# Mutating a nanobody against E_1r26

The binding site on E_1r26 posed a problem of mixed chemistry: aromatic and aliphatic side chains lay among many glutamates and a few basic residues, across helices, strands and loops. A binder had to cover the nonpolar patches without stranding the charges beside them. All structures, and all gains, losses and neutral effects reported here, were computational estimates rather than measurements.

Target sequence: MARPSNVKPSPHVIKSLEELREATASNRISVIVFTHPDSKRSKEIKEKLKKLAEEFPDVDIYLVDTSTNPEAREWYNITSVPTFVIEKGGEPLGEVKGPDIDKLRETLDELLARLEHHHHHH

Starting nanobody: EVQLVESGGGLVQAGGSLRLSCAASGFTFRTYYTTWYRQAPGKEREWVAAINPKDIPLYADSVKGRFTISRDNSKNTVYLQMNSLKPEDTAVYYCNVSEYTGGGGAEVYWGQGTQVTVSS

In silico complex, binder last:
């Protein structure tokens, strides 16, 4: 299946830990967003995450519903929602607990700046 | 500074077993994730198995049922038991130890790698 060439960044819904690990193994920065459907912040976070995805086209955003993904919740030791986990190639890059999108943006800015300095790395 | 040393690689016949070790040194013990990656010549590095701070393991489909990851926190060492080895498992195996931190940081350490060669 060919990858769409004109797809706007958008959060991707993840349905299992296996799917999540396959998705985050890429060479792109992944933001994993742990949510719960009964949280009013899920609606707020979703819209803010769409804006964030547009601001950071080099970042993939994944949504994980902790009520239907207990294995992912346990593997990442998620005790509150929302929580943002940041990875690249399956390697941890950072974590932001709580609905603080400004902190997440700040964190992504710092990570991308750091990777730009290492862009010439073999 | 933390150093990671992989060991236990070698040459083995198909169907055989090897046990890899990833030992950390020069570092105060912490809660961390450990991941084994492998890279065969001409291929992209791929993750193989991981263990989280609560000793919950996760495996790539290609190794499920054959490989077992475990941790001995008293020795600050993670093991990868590899059974029923296949020629396709031939690669350099790397261990990666990491911890998520706030504010856009993570502590990540890589070993030098250990060669596993499985002959038919």
């Amino acid at each position: 299946m060919a990858r769409p060439s004109n797809v706007k960044p958008s959060p991707h819904v993840i349905k299992s830990l296996e799917e999540l690990r396959e998705a985050t193994a890429s060479n792109r920065i992944s933001v994993i967003v742990f949510t719960h459907p009964d949280s009013k912040r899920s609606k707020e976070i979703k819209e803010k995450l769409k804006k964030l995805a547009e601001e950071f086209p080099d970042v993939d955003i994944y949504l994980v519903d902790t009520s239907t993904n207990p294995e992912a919740r346990e593997w990442y030791n998620i005790t509150s929602v929302p929580t943002f986990v940041i990875e690249k190639g399956g390697e941890p890059l950072g974590e932001v607990k709580g609905p603080d999108i400004d902190k997440l943006r700040e964190t992504l800015d710092e990570l991308l700046a750091r990777l730009e300095h290492h862009h010439h790395h073999h | 500074e933390v150093q990671l040393v992989e060991s236990g690689g070698g040459l083995v016949q198909a169907g055989g077993s090897l046990r890899l070790s990833c030992a950390a040194s020069g570092f105060t013990f912490r809660t961390y994730y450990t991941t084994w990656y492998r890279q065969a010549p001409g291929k992209e590095r791929e993750w193989v198995a991981a263990i989280n701070p609560k000793d919950i393991p996760l495996y790539a489909d290609s190794v499920k049922g054959r490989f077992t990851i475990s941790r001995d926190n008293s020795k600050n060492t993670v093991y990868l038991q590899m059974n029923s080895l296949k020629p396709e498992d031939t690669a350099v195996y790397y261990c990666n130890v990491s911890e998520y931190t706030g504010g856009g940081g993570a502590e990540v350490y890589w070993g030098q790698g250990t060669q596993v060669t499985v002959s038919s």

Residues were numbered sequentially along each chain, not by an antibody scheme. Initially, the binder's CDR2 and Y33 surrounded the target's helical W75, while CDR3 followed the target strand from E91 to E95. At each step a script mutated the parent sequence, the best design up to that point, and the variant was compared with it.

## Step 1: N52E/G103A

N52E/G103A was probably a much worse binder and was dropped. In CDR2, N52 had hydrogen-bonded to the backbone of target E74 and W75, while G103 in CDR3 had only grazed the target. The variant could not be placed reliably. A carboxylate cannot donate hydrogen bonds as an amide does, which may explain the loss, although neither mutation was tested alone.

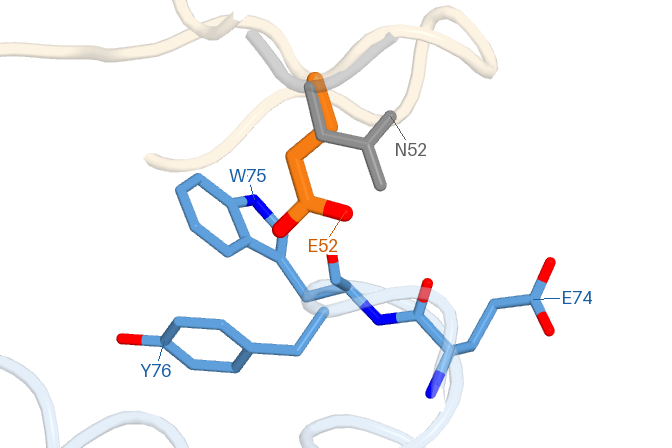
N52E, laid onto the parent's pose near target E74, W75 and Y76, with the old side chain gray, the new one orange and target residues blue. Only one of the repeated predictions is pictured each time, with dashes for its possible hydrogen bonds; a bond that most other predictions lack is treated as absent in the text.

## Step 2: G105W/V108Y

The G105W/V108Y variant brought no predicted gain or loss, so the parent stayed. In CDR3, W105 exchanged a backbone hydrogen bond with target L93 for contact with target L111 and R114, and Y108 lay against target E91 and L93. Binder Y100 lost its hydrogen bond to target E87, so polar losses may have offset the added packing.

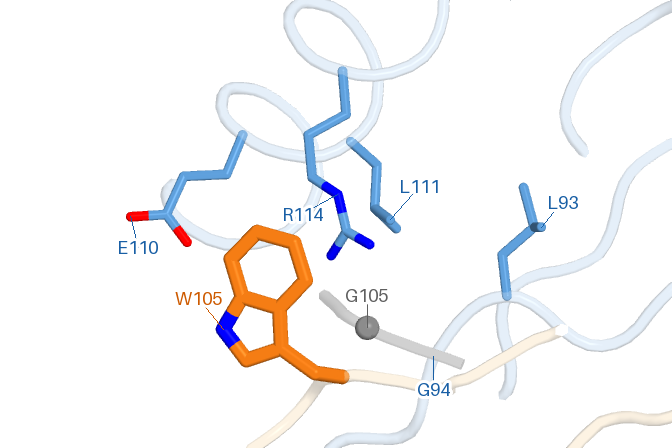
G105W with target L93, G94, E110, L111 and R114.

## Step 3: Y33N/G102A

In the modelled complex, Y33N/G102A was affinity-neutral and was not kept. Y33 in CDR1 had rested on target W75 and bonded to its backbone; neither N33 nor A102 held a lasting contact. Binder G104 gained a backbone hydrogen bond with target E95, while Y100 lost its bond to target E87. The tyrosine at 33 appeared dispensable.

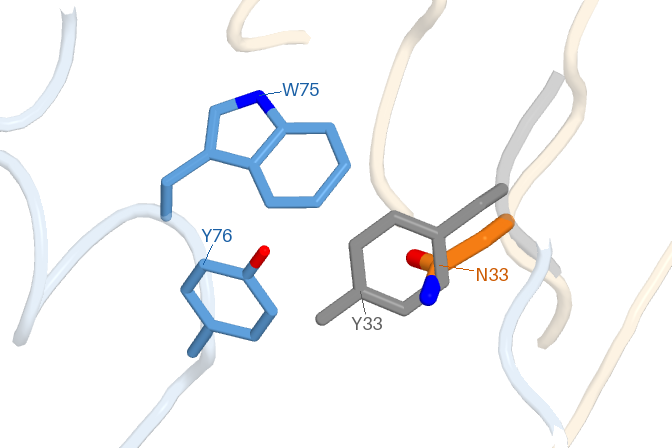
Y33N with target W75 and Y76.

## Step 4: Y33R/Y100H

With Y33R/Y100H, predicted association was favored over the parent, and both mutations were carried forward. R33 formed a salt bridge with target E87 and a hydrogen bond to the target G90 backbone. In CDR3, Y100 had contacted target Y76, V85, E87 and P92; the smaller H100 lay along P92, G94 and E95, bonding to the G94 backbone. Arginine plausibly suited this acidic patch, but the credit belonged to the pair.

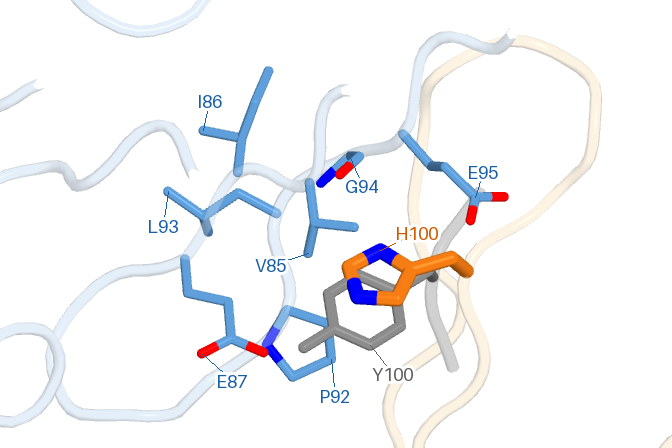
Y100H with target V85, E87, P92, G94 and E95.

## Step 5: I51Y/P57L

I51Y/P57L probably bound far worse and was discarded. Both CDR2 positions had only brushed target W75, and neither replacement gained a contact. Binder R33 and Y37 lost hydrogen bonds to the backbone of target G90 and E91, respectively. The mutations may have disturbed the shape of CDR2, since their own contacts explained little.

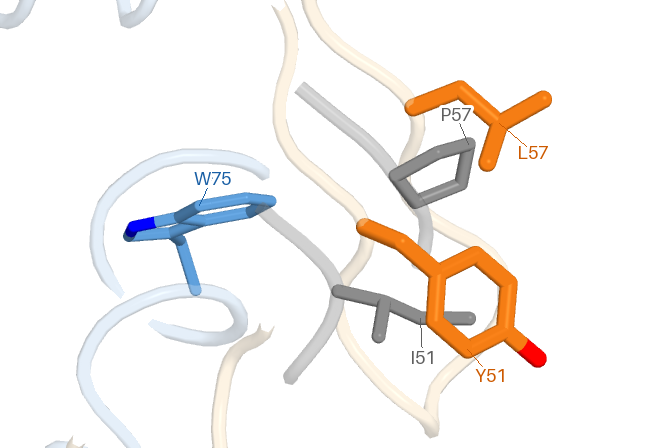
I51Y and P57L with target W75.

## Step 6: L58F/Y59L

The L58F/Y59L variant was dropped, with much weaker predicted binding. In CDR2, L58 had fitted against target L17, R21 and W75. F58 no longer reached R21, L59 lost the tyrosine's faint contact with it, and binder H100 lost its hold on target G94. A rigid ring may have fitted this helical surface less well than leucine.

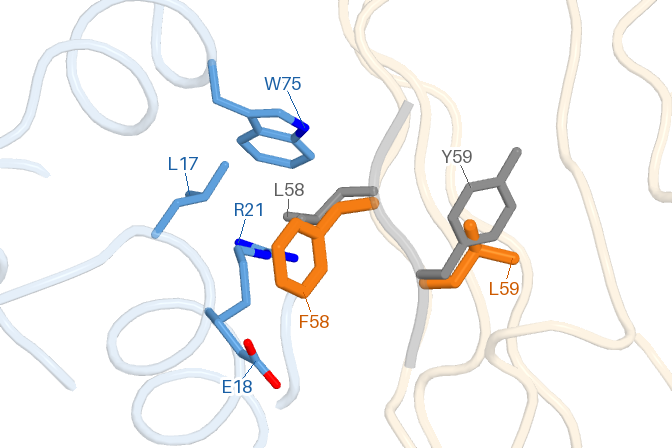
L58F and Y59L with target L17, E18, R21 and W75.

## Step 7: I56L/G105N

I56L/G105N was predicted to enhance affinity and became the parent. L56 kept the isoleucine's contacts with target E74 and W75 and added a backbone hydrogen bond to W75. N105 stayed peripheral, but the neighboring backbone changed partners: binder G103 took over the bond with target E95 from G104, which now bonded to target R114. Any benefit may have come through backbone positioning.

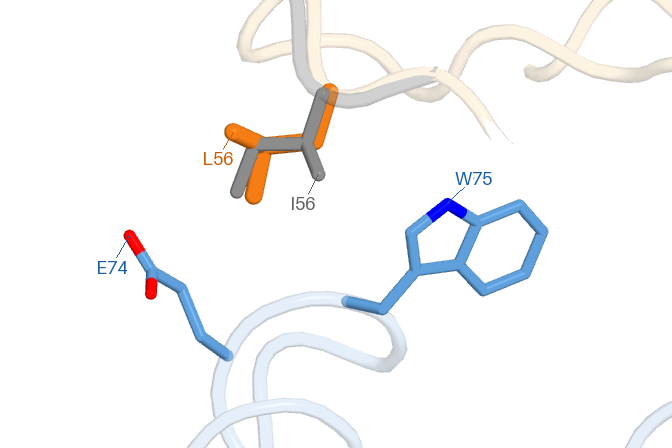
I56L with target E74 and W75.

## Step 8: R33M/A50I

For R33M/A50I, computed association was strongly disfavored, and the parent was retained. R33 had engaged target W75, E87 and G90, and A50 in CDR2 had sat against W75. No trustworthy binding geometry emerged. Methionine could not form the salt bridge and isoleucine may have crowded the tryptophan; either could have contributed.

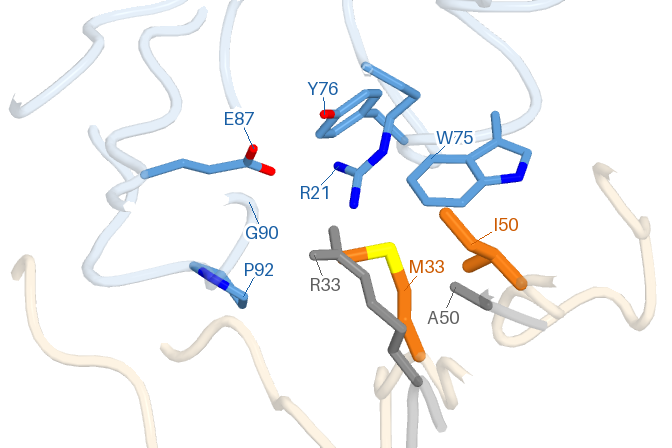
R33M and A50I with target R21, W75, E87 and G90.

## Step 9: P57Y/H100F

P57Y/H100F was probably a worse binder and was set aside. F100 kept the histidine's contacts and added target V85, while Y57, like the proline, hardly met target W75. However, the backbone hydrogen bonds gained in step 7 disappeared. Other bonds formed, but these and the extra nonpolar contact apparently did not compensate.

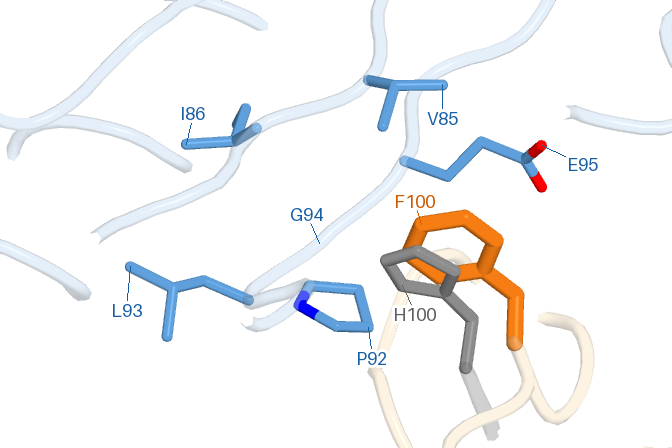
H100F with target V85, P92, G94 and E95.

## Step 10: N96R/V108I

The N96R/V108I variant was rejected, being predicted to bind far worse. At the base of CDR3, R96 turned a marginal contact with target E91 into a salt bridge, whereas I108 lost the valine's contact with E91. Binder H100 and A106 lost contact with target G94 and P92, respectively, suggesting that the loop sat less well despite the new charge pair.

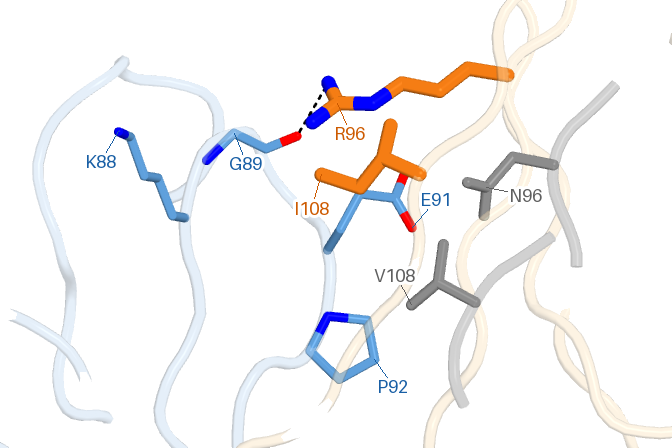
N96R and V108I with target G89, E91 and P92.

## Step 11: L56E/N105V

L56E/N105V reduced modelled affinity and was not kept. E56 gave up the leucine's contacts with target E74 and W75 and put a negative charge beside E74, a likely source of repulsion. V105 gained contact with target E110 and L111, but binder G104 lost its hydrogen bond to target R114.

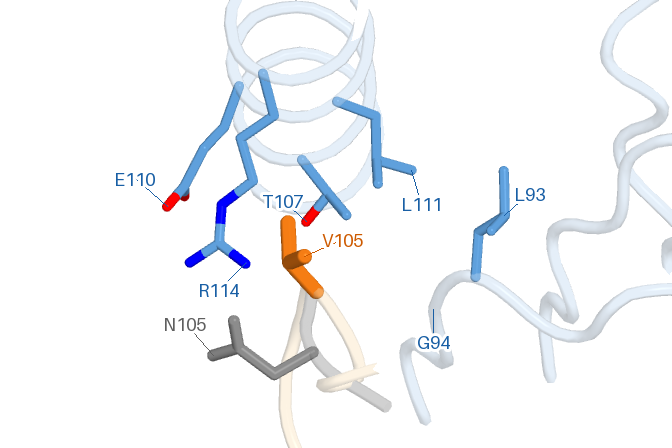
N105V with target L93, E110, L111 and R114.

## Step 12: R33K/A106G

With R33K/A106G, predicted association fell far below that of the parent, which stayed. K33 preserved the salt bridge with target E87, but lacked the bond to target G90 and lay near the like-charged target R21. In CDR3, G106 lost most of the alanine's contact with target P92 and L93. Keeping the positive charge was not enough in this pairing.

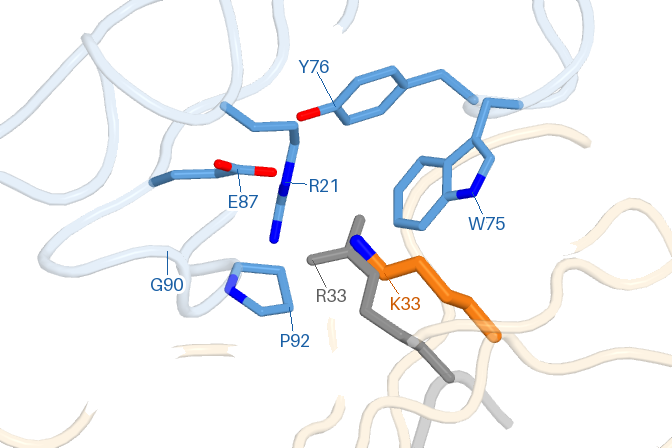
R33K with target R21, W75, E87 and G90.

## Step 13: E99K/G104A

E99K/G104A was probably a better binder and was adopted. In CDR3, A104 kept the backbone hydrogen bond to target R114 and added contact with target E110 and L111. E99 had made no persistent contact, and K99 only skimmed target P92. The new methyl group may have helped, as may the charge reversal near an acidic surface.

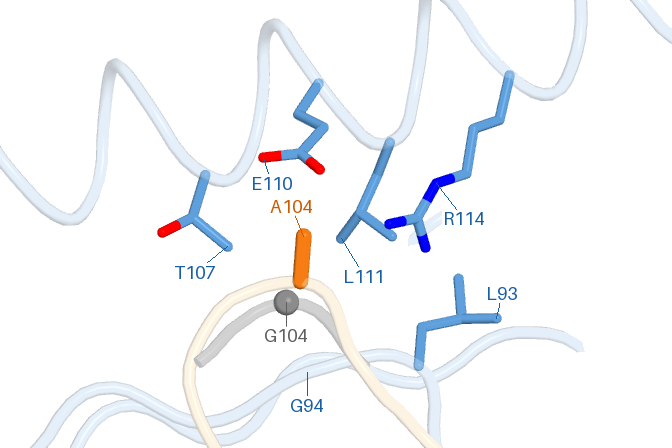
G104A with target E110, L111 and R114.

## Step 14: R33L/P57K

The R33L/P57K variant had weaker predicted binding and was dropped. L33 still lay against target W75 but could not make the arginine's bonds to target E87 and G90. K57 remained peripheral, and binder Y59 and D61 lost their bonds to target R21. These polar losses plausibly accounted for the decline.

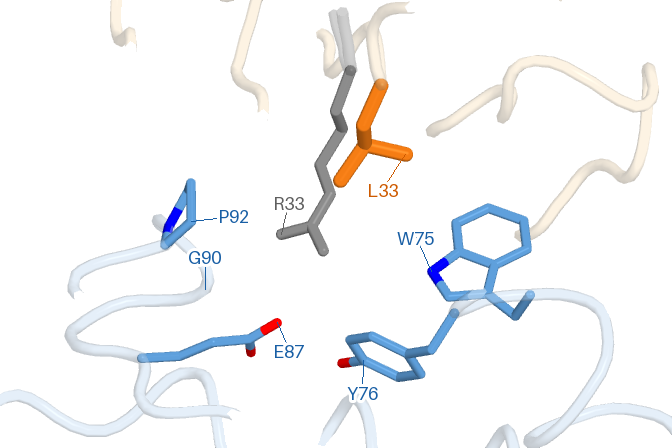
R33L with target W75, E87 and G90.

## Step 15: S98G/T101G

S98G/T101G enhanced computed affinity and was carried forward. G98 gave up most of the serine's contact with target P92, but G101 formed a backbone hydrogen bond with target E95 that T101 lacked in the parent. Binder H100 traded its bond to target G94 for one to E87, and W110 bonded to target E91. The glycines may have let CDR3 settle more closely along the strand.

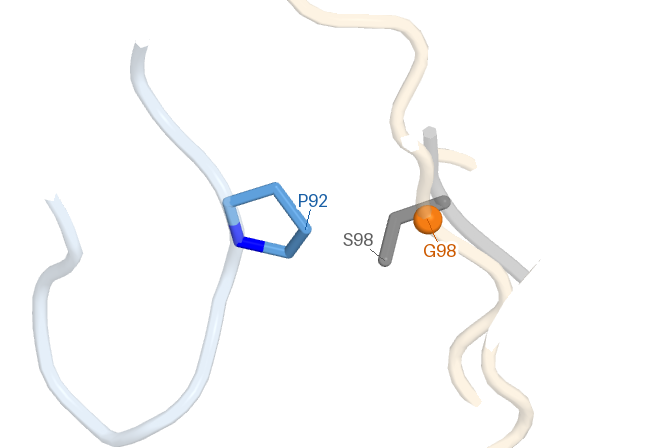
S98G with target P92.

## Step 16: A50Y/G103D

For A50Y/G103D, modelled association was heavily disfavored, and the parent stood. Y50 kept contact with target W75 and hydrogen-bonded to target R21. D103 retained the backbone bond with target E95 and added a salt bridge to target K103. These gains did not explain the outcome; crowding at 50 or lost glycine flexibility at 103 were possible causes.

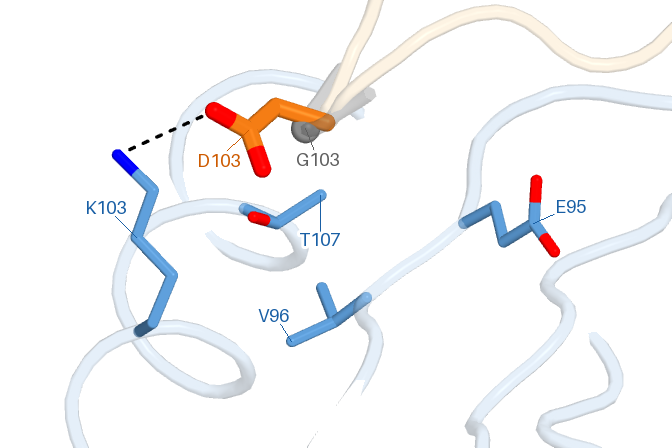
G103D with target E95, K103 and T107.

## The resulting design

The best design came from step 15 and carried Y33R/I56L/S98G/E99K/Y100H/T101G/G104A/G105N. It was predicted to bind far better than the starting nanobody, with a confidently modelled interface.

Final sequence: EVQLVESGGGLVQAGGSLRLSCAASGFTFRTYRTTWYRQAPGKEREWVAAINPKDLPLYADSVKGRFTISRDNSKNTVYLQMNSLKPEDTAVYYCNVGKHGGGANAEVYWGQGTQVTVSS

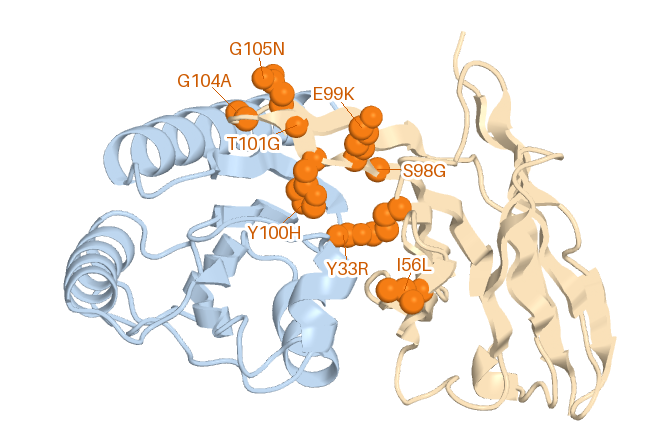
The final complex, with the target pale blue, the binder pale orange and side chains that differ from the start shown as orange spheres.

## What the predictions favored

Because mutations came in pairs, preferences at single positions remained inferences. Around target W75, the predictions favored a small A50, a hydrogen-bonding N52 and leucines at binder positions 56 and 58. Arginine was preferred at 33, where it reached both target E87 and the G90 backbone. Binder Y59 and D61 bonded to target R21, and N96 and W110 to target E91.

Along the target strand, the favored CDR3 had a polar ring, H100, beside target E87 and P92, and glycines at 101 and 103 whose backbones paired with target E95. Alanines at 104 and 106 supplied compact nonpolar contacts with target L111 and with P92 and L93, respectively.

The predictions argued against acidic residues near target E74, larger side chains at binder 50 or 103, and replacing binder R33 or P57. New salt bridges and extra bulk were no guarantee of better predicted binding, particularly when existing backbone hydrogen bonds were lost.